Mutations in a nanobody designed against Mobilization protein

The target was Mobilization protein, with the sequence: MDIELLHIKCKESTRKAFNEYKRQVDVRLFPFDKGLHENLKAQMFQDIGMSVTKYFVNNYSLSLEQLKYLDNTLNEYKMLAGKTADNYSKRHFNI

The starting nanobody, numbered sequentially along its chain, was: EVQLVESGGGLVEAGGSLRLSCVASGLTISDYSMAWFRQVPGQEREFVSHINWSGSFTYYADSVKGRFTISRDNAKNAMYLQMNELKPDDTAVYYCAARGVGDDSDDIDDFEEFWGQGTQVTVSS

Computed backbone of the complex, before any changes:
């Protein structure tokens, strides 16, 4: 498995998912509160995980060790996105 | 200015050991995952090892597993690579890298990758 390609794909997926988080917050039909924030974060994590996992499963035969690295790398990017979303909601909406 | 500065490289006989250091200034490494890469002239840069923000997860290329140990000391703003049982095939320029966003970032486009200048490791037979 190409380690650098994994990080490229994670960055692309994370950027896309975070931008969708921001878009939904910006165009929301309901008041932005902690409940909506947590739901949008959960959606963001799912989108990151599914997008990258689908790509690597479709294009590679991964060993158990490579699957562990993929999972840990995804969790690192999900944590980055979640922290960034938390900062965004607090700074711009005080929640 | 952000700088990553590697040190500890040099010439060593096969079977010997070296310890590389990567000291950061201008960023707080506790916000970043860190990695070591190596490069032989004329070849693509090769992944060596990865360590997450807290040091709770590490990962190694198959070629170095069991011989190299990555670690970090966030209080000293430094990362290390202990290299044991060195082989001539380990000869390369070793680079440290940091990836992430700052702790107070509110935009994922603030994600950055920083690289050091490299340190030469030469293993003679």
């Amino acid at each position: 498995m190409d380690i650098e390609l994994l990080h490229i794909k994670c960055k692309e997926s994370t950027r896309k998912a975070f931008n969708e988080y921001k878009r939904q917050v910006d165009v929301r039909l309901f008041p932005f509160d902690k409940g909506l924030h947590e739901n949008l974060k959960a959606q963001m994590f799912q989108d990151i995980g599914m997008s990258v996992t689908k790509y690597f499963v479709n294009n590679y035969s991964l060993s158990l060790e490579q699957l562990k690295y993929l999972d840990n790398t995804l969790n690192e990017y999900k944590m980055l996105a979640g922290k960034t979303a938390d900062n965004y909601s607090k700074r711009h909406f005080n929640i | 200015e952000v700088q990553l500065v590697e040190s500890g490289g040099g010439l060593v006989e096969a079977g010997g050991s070296l310890r590389l250091s990567c000291v950061a200034s201008g960023l707080t490494i506790s916000d970043y995952s860190m990695a070591w890469f190596r490069q032989v002239p004329g070849q693509e840069r090769e992944f060596v090892s990865h360590i997450n923000w807290s040091g709770s997860f590490t990962y190694y290329a198959d070629s170095v597993k069991g011989r190299f140990t990555i670690s970090r000391d966030n209080a000293k703003n430094a990362m290390y690579l202990q290299m044991n049982e060195l082989k001539p095939d380990d000869t390369a320029v070793y680079y440290c890298a940091a990836r992430g966003v700052g702790d107070d970032s509110d935009d994922i486009d603030d994600f950055e990758e920083f690289w050091g200048q490299g340190t030469q490791v030469t293993v003679s037979s």

None of these binders was made or assayed; their structures and binding effects are all computed predictions.

The first design carried Tyr59Val in the nanobody's CDR2 and was predicted to weaken binding. Tyrosine had rested against target Glu65 and Tyr69, whereas valine reached only Tyr69. The binder's His50 and Trp53 also lost packing contacts, which suggested that the large ring helped seat CDR2 on the target helix. The starting sequence remained the running best.

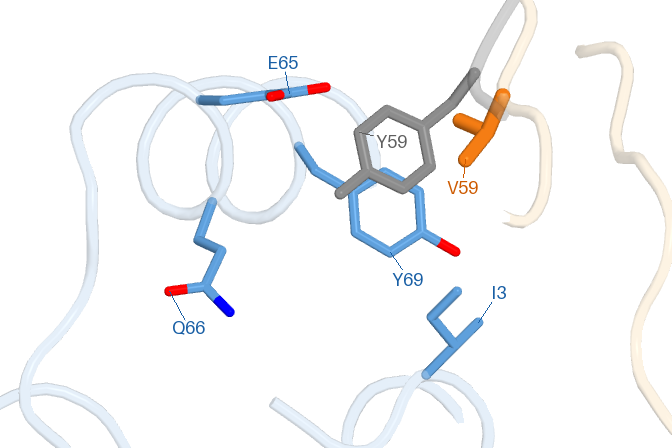
Tyr59Val, with the old side chain in gray, the new one in orange, and target Ile3, Glu65, Gln66 and Tyr69 in blue. In every panel, a dashed line is a polar contact in that particular model; some don't hold up in repeat predictions, and the text doesn't count them.

Val101Tyr, in CDR3, was predicted to impair binding severely and was discarded. Valine had only grazed target Leu80, Lys83 and Thr84. There may have been too little room for an aromatic ring, but the mutant could not be placed reliably on the target, so the cause remained uncertain.

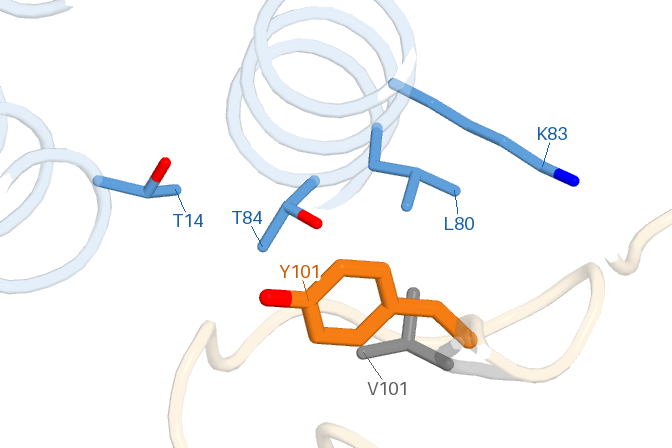
Val101Tyr beside target Thr14, Leu80, Lys83 and Thr84.

The CDR2 mutation Trp53Ile was predicted to improve binding. Tryptophan had lain across target Glu76, Met79 and Leu80; isoleucine packed against Glu76 and formed a backbone hydrogen bond to it. Elsewhere, binder Val101 settled onto target Leu80, while binder His50 lost its hydrogen bond to Glu76. The smaller side chain may have let the loop backbone fit the helix more closely. This design became the running best.

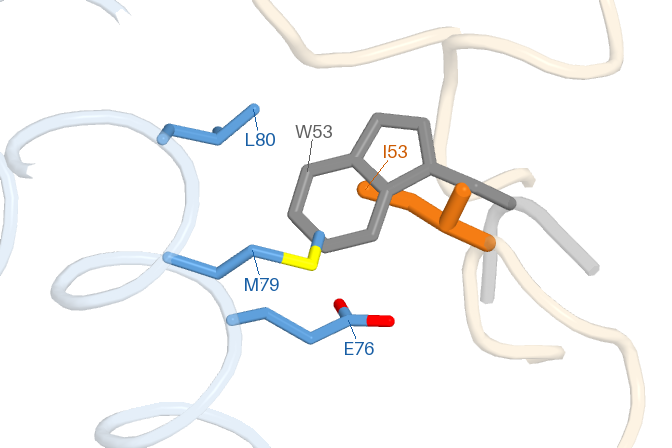
Trp53Ile with target Glu76, Met79 and Leu80.

Added to that design, Asp106Val in CDR3 was predicted to weaken binding greatly. Valine preserved the packing against target Asn87, Tyr88 and Arg91, but could not reproduce aspartate's salt bridge to Arg91 or hydrogen bond to His92. New contacts nearby, including a salt bridge from binder Asp107 to target Lys22, apparently did not compensate for the missing carboxylate. Asp106 was kept.

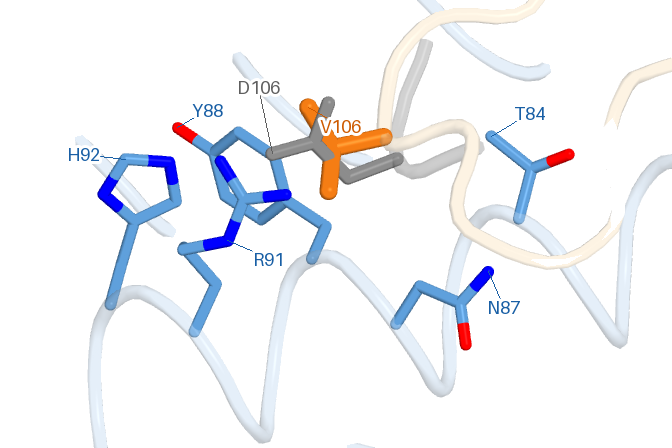
Asp106Val among target Asn87, Tyr88, Arg91 and His92.

Ile108Glu, also in CDR3, was predicted to impair binding sharply and was not retained. Isoleucine had sat against target Thr14, Arg15 and Phe18. Glutamate exchanged the Thr14 contact for one with target Asn19 and paired with target Lys22. The new salt bridge probably did not repay the cost of putting a charge where a nonpolar side chain had covered Phe18.

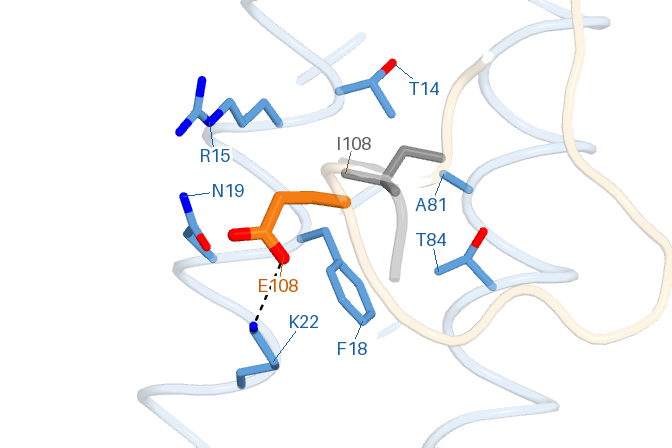
Ile108Glu near target Thr14, Arg15, Phe18, Asn19 and Lys22.

At the next CDR3 position, Asp109Ala was predicted to leave binding essentially unchanged. The salt bridge to target Arg15 disappeared, and alanine made no lasting contact. Either that bridge contributed little, or its loss was offset as binder Ile53 met target Met79 and binder Asp107 paired with target Lys22. The mutation was not carried forward.

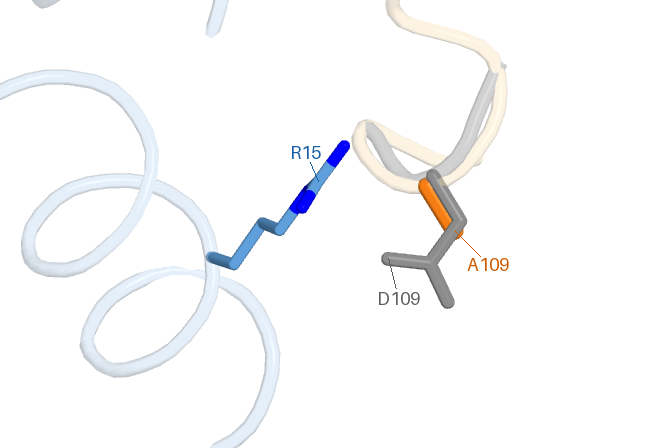
Asp109Ala and target Arg15.

Asp106Trp was predicted to weaken binding, and the running best stood. Like valine, tryptophan lay against target Asn87, Tyr88 and Arg91 without the salt bridge or the hydrogen bond to target His92. Binder Asp104 also lost its backbone hydrogen bond to Arg91. Since neither a small nor a large hydrophobic residue could replace aspartate, its polar interactions seemed to matter.

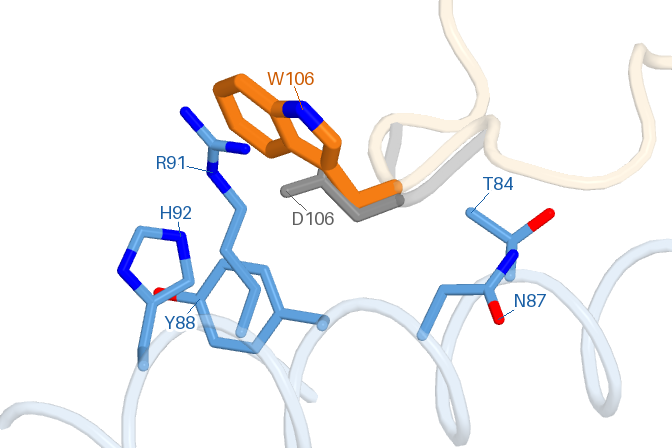
Asp106Trp with target Asn87, Tyr88, Arg91 and His92.

The design with Ser105Lys in CDR3 was predicted to impair binding and was set aside. The backbone hydrogen bond to target Asn87 survived, but the long side chain added no contact. Binder Phe111 slipped off target Leu80, although binder Asp107 gained the bridge to target Lys22. Lysine's bulk, or its charge near a basic target surface, may have been unfavorable.

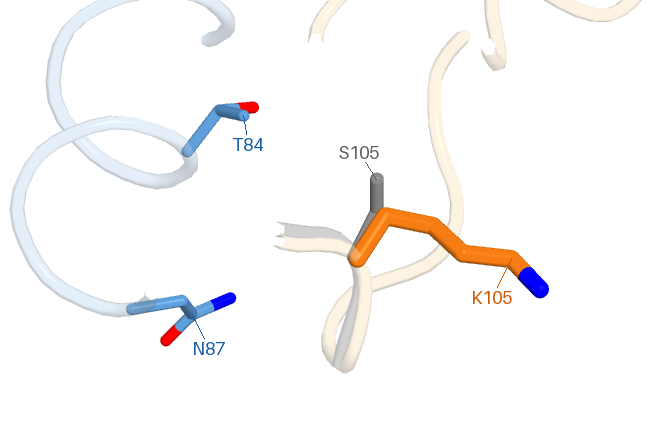
Ser105Lys beside target Thr84 and Asn87.

Ser105Thr was predicted to weaken binding by a large margin. The contacts did not explain this: threonine kept the backbone hydrogen bond to target Asn87 and added packing on target Thr84, and nothing was lost elsewhere. One possibility, consistent with the lysine result, was that the loop needed a very small residue here. Serine stayed.

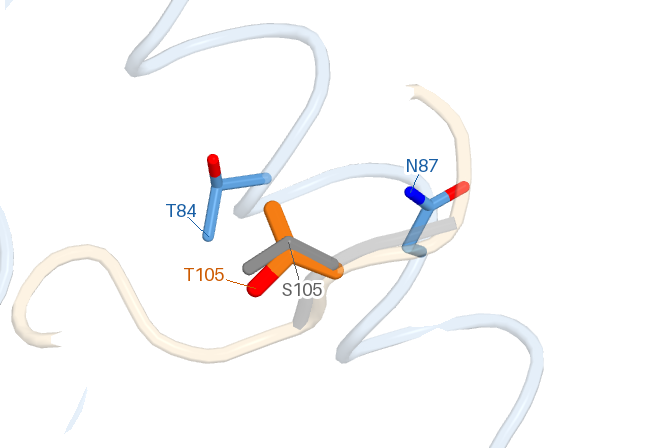
Ser105Thr with target Thr84 and Asn87.

Asp107Ala, in CDR3, was predicted to impair binding severely and was dropped. Aspartate had made only glancing contact with target Phe18, Lys22 and Thr84, and alanine still brushed Phe18 and Thr84, so direct contacts hardly accounted for the effect. The carboxylate may have shaped the loop or attracted Lys22, with which it paired in several other designs.

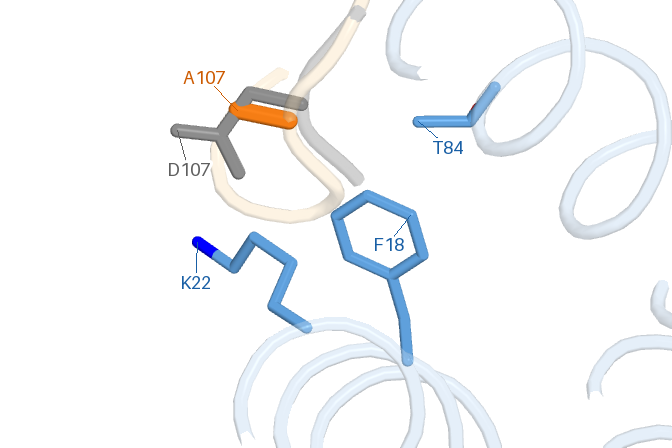
Asp107Ala near target Phe18, Lys22 and Thr84.

Further along CDR3, Phe111Glu was predicted to weaken binding greatly. The ring had packed against target Lys11, Tyr77 and Leu80. Glutamate formed a salt bridge with Lys11 and a hydrogen bond with Tyr77, but the bridges from binder Glu113 to Lys11 and from binder Asp103 to target Lys83 were lost. The design seemed to have traded aromatic packing for little electrostatic benefit, and it was not kept.

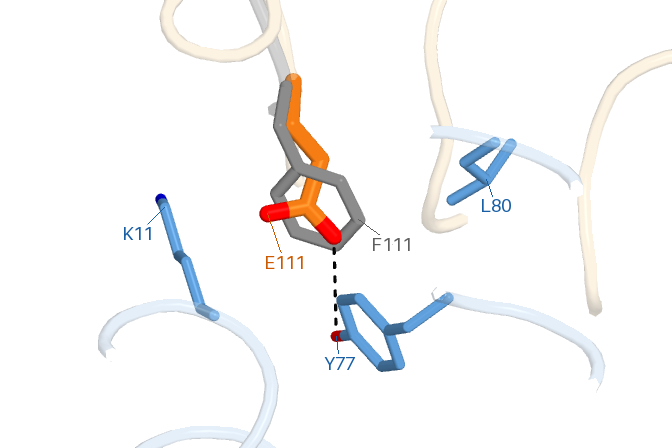
Phe111Glu among target Lys11, Tyr77 and Leu80.

Asp107Ile was predicted to impair binding sharply, leaving the running best unchanged. No dependable model of the complex emerged, so aspartate's light contacts with target Phe18, Lys22 and Thr84 could not be compared with new ones. Together with the alanine result, this suggested that nonpolar side chains did not suit the position.

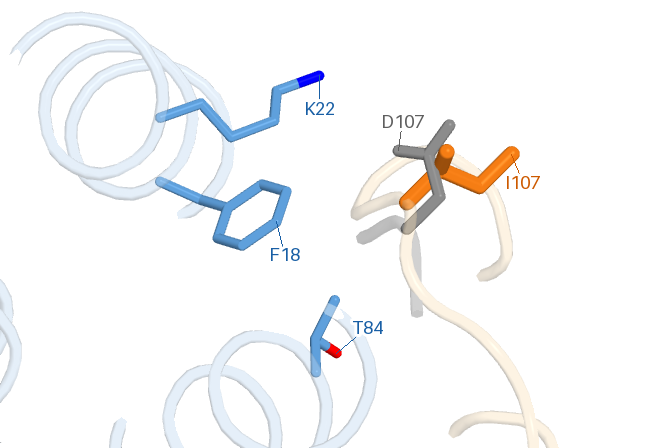
Asp107Ile beside target Phe18, Lys22 and Thr84.

Arg99Trp, near the start of CDR3, was predicted to strengthen binding. Tryptophan gave up arginine's salt bridge to target Glu4, stayed against target His7 and formed a hydrogen bond with target Tyr77. In the binder, framework Arg45 took over the pairing with Glu4, and Ser33 and His50 gained hydrogen bonds to target Glu76 and Tyr69, respectively, although Phe111 left target Leu80. The indole, a broad ring with a hydrogen-bond donor, may have seated the whole nanobody better. Arg99Trp joined Trp53Ile in the running best.

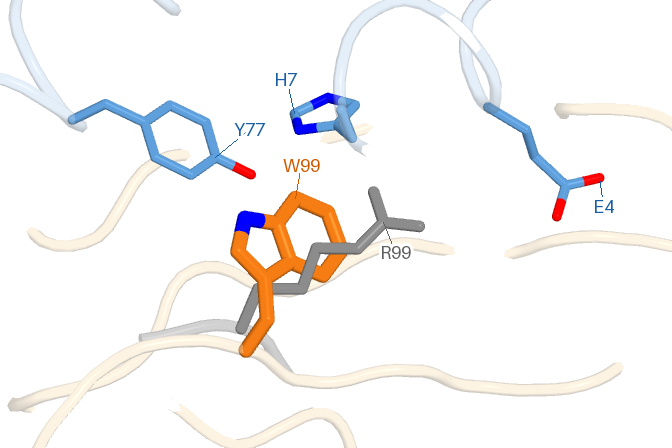
Arg99Trp with target Glu4, His7 and Tyr77.

Asp103Glu, in CDR3, was predicted to have no appreciable effect on binding. Glutamate made the same salt bridge to target Lys83 and the same backbone hydrogen bond to target Asn87, so the site appeared to accept either length of acidic side chain. The running best kept aspartate.

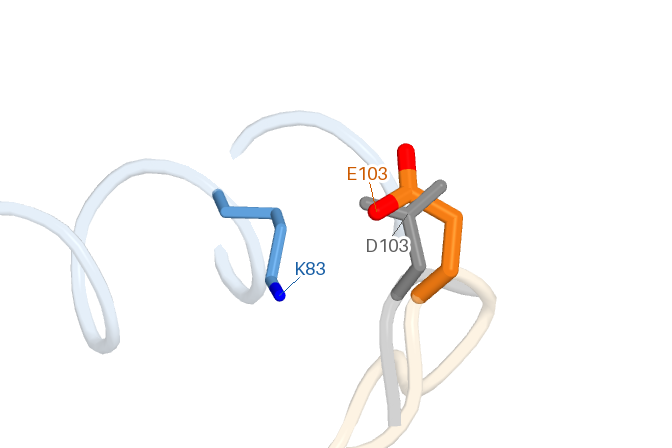
Asp103Glu and target Lys83.

Phe111Glu, now combined with Trp99, was predicted to weaken binding and was again discarded. Glutamate paired with target Lys11 but lost the ring's contact with target Tyr77. The penalty was smaller than before, perhaps because binder Trp99 now covered Lys11 and binder Ile108 reached target Leu80, partly standing in for the ring.

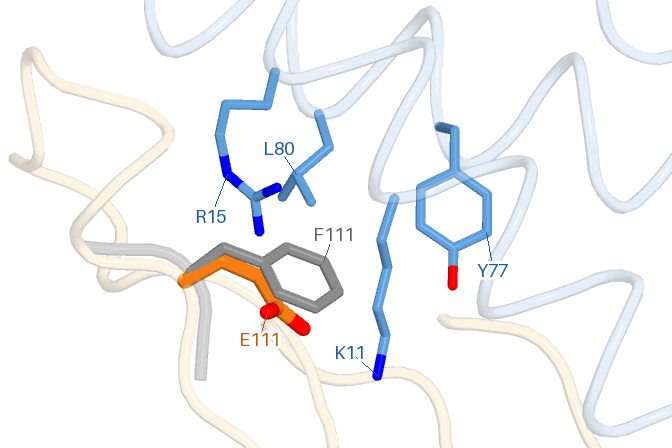
Phe111Glu with target Lys11, Arg15, Tyr77 and Leu80.

Ser105Pro was predicted to impair binding severely. Proline pressed against target Asn87 and Arg91 but lost serine's backbone hydrogen bond to Asn87. Binder Asp103 also lost its links to target Lys83 and Asn87, and binder Asp104 its bond to Arg91, despite new contacts further along the loop. Proline lacks an amide hydrogen and restricts the backbone, so it probably distorted this segment. Serine was retained.

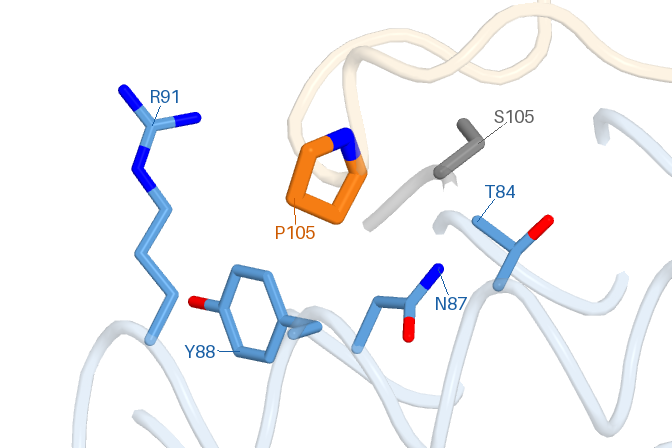
Ser105Pro, with the old binder laid onto the new pose, near target Thr84, Asn87, Tyr88 and Arg91.

Ile108Met was predicted to improve binding. Methionine held isoleucine's contacts with target Thr14, Arg15 and Phe18 and extended to target Ala81 and Thr84. Its longer, flexible side chain seemed to fill the space between these helical segments more fully, without the charge that glutamate had introduced. The mutation was added to the running best.

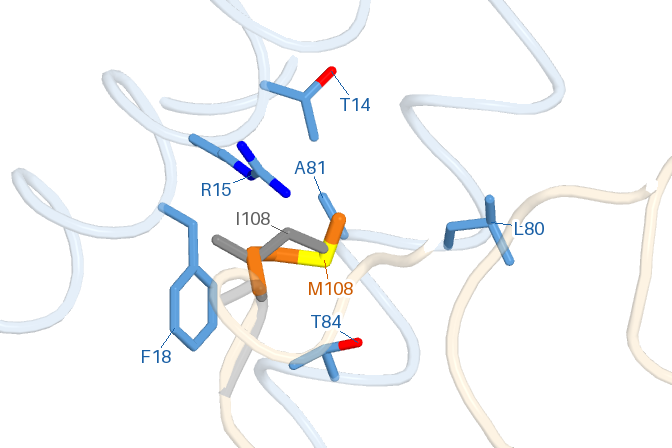
Ile108Met among target Thr14, Arg15, Phe18, Ala81 and Thr84.

The CDR3 mutation Asp104His was predicted to leave binding about the same and was not adopted. Both residues formed a backbone hydrogen bond to target Arg91, which probably explained why the identity of the side chain mattered little.

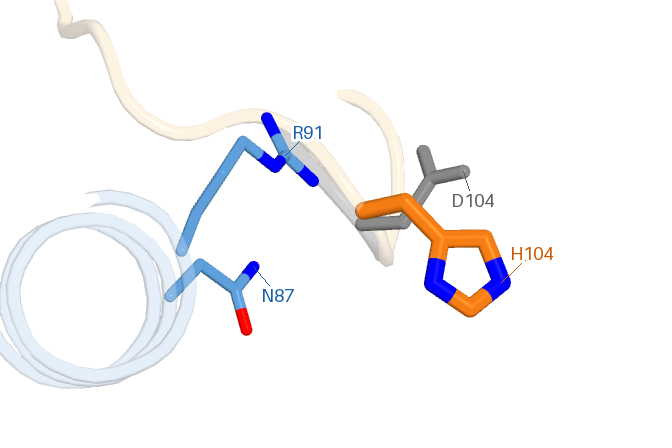
Asp104His beside target Asn87 and Arg91.

Phe111Val was predicted to weaken binding greatly and was rejected. Phenylalanine had packed against target Lys11 and Tyr77 and made a backbone hydrogen bond to target Arg15, whereas valine scarcely reached Lys11. With the glutamate results, this suggested that the site needed the size of the ring as well as its nonpolar character.

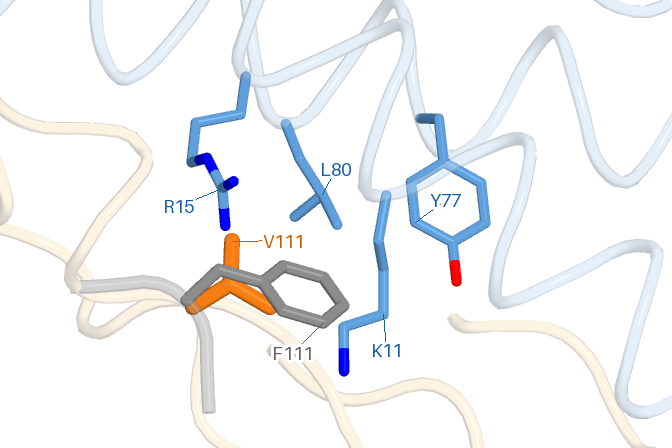
Phe111Val near target Lys11, Arg15, Tyr77 and Leu80.

The best design overall combined Trp53Ile, Arg99Trp and Ile108Met. Together they were predicted to strengthen binding greatly over the starting nanobody, and the interface was modelled with confidence.

Its sequence was: EVQLVESGGGLVEAGGSLRLSCVASGLTISDYSMAWFRQVPGQEREFVSHINISGSFTYYADSVKGRFTISRDNAKNAMYLQMNELKPDDTAVYYCAAWGVGDDSDDMDDFEEFWGQGTQVTVSS

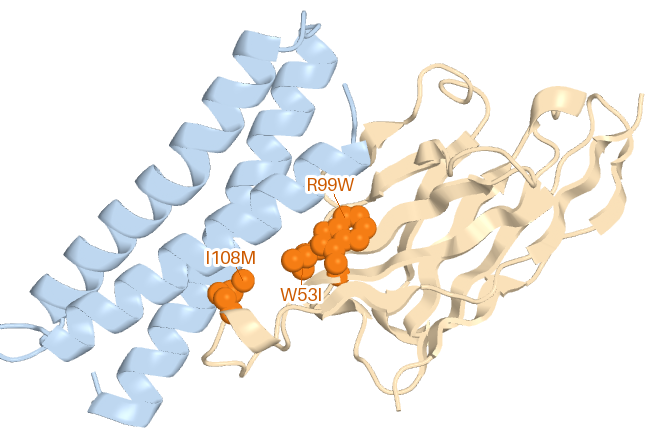
The final complex, with the target in pale blue, the binder in pale orange and the side chains that differ from the start as orange spheres.

The predictions favored a binder whose CDR3 combined nonpolar packing with acidic side chains. For packing, they preferred tryptophan at binder position 99 against target His7, methionine at 108 spanning target Phe18 and Ala81, and phenylalanine at 111 against target Lys11 and Tyr77. They favored aspartate at 106, facing target Arg91 and His92, and at 107, which paired with target Lys22 in the final model. Either acid served at 103, opposite target Lys83. Valine at 101 and serine at 105 were best left small, while 104 and 109 tolerated the substitutions tried. In CDR2, the preferred residues were isoleucine at 53, against target Glu76 and Leu80, and tyrosine at 59, against target Glu65 and Tyr69.

The predictions disfavored nonpolar replacements at binder positions 106 and 107, added bulk at 101 or 105, proline at 105, and shrinking the rings at 59 or 111 to valine. They also disfavored glutamate at 108 or 111, even though it formed a new salt bridge at each site.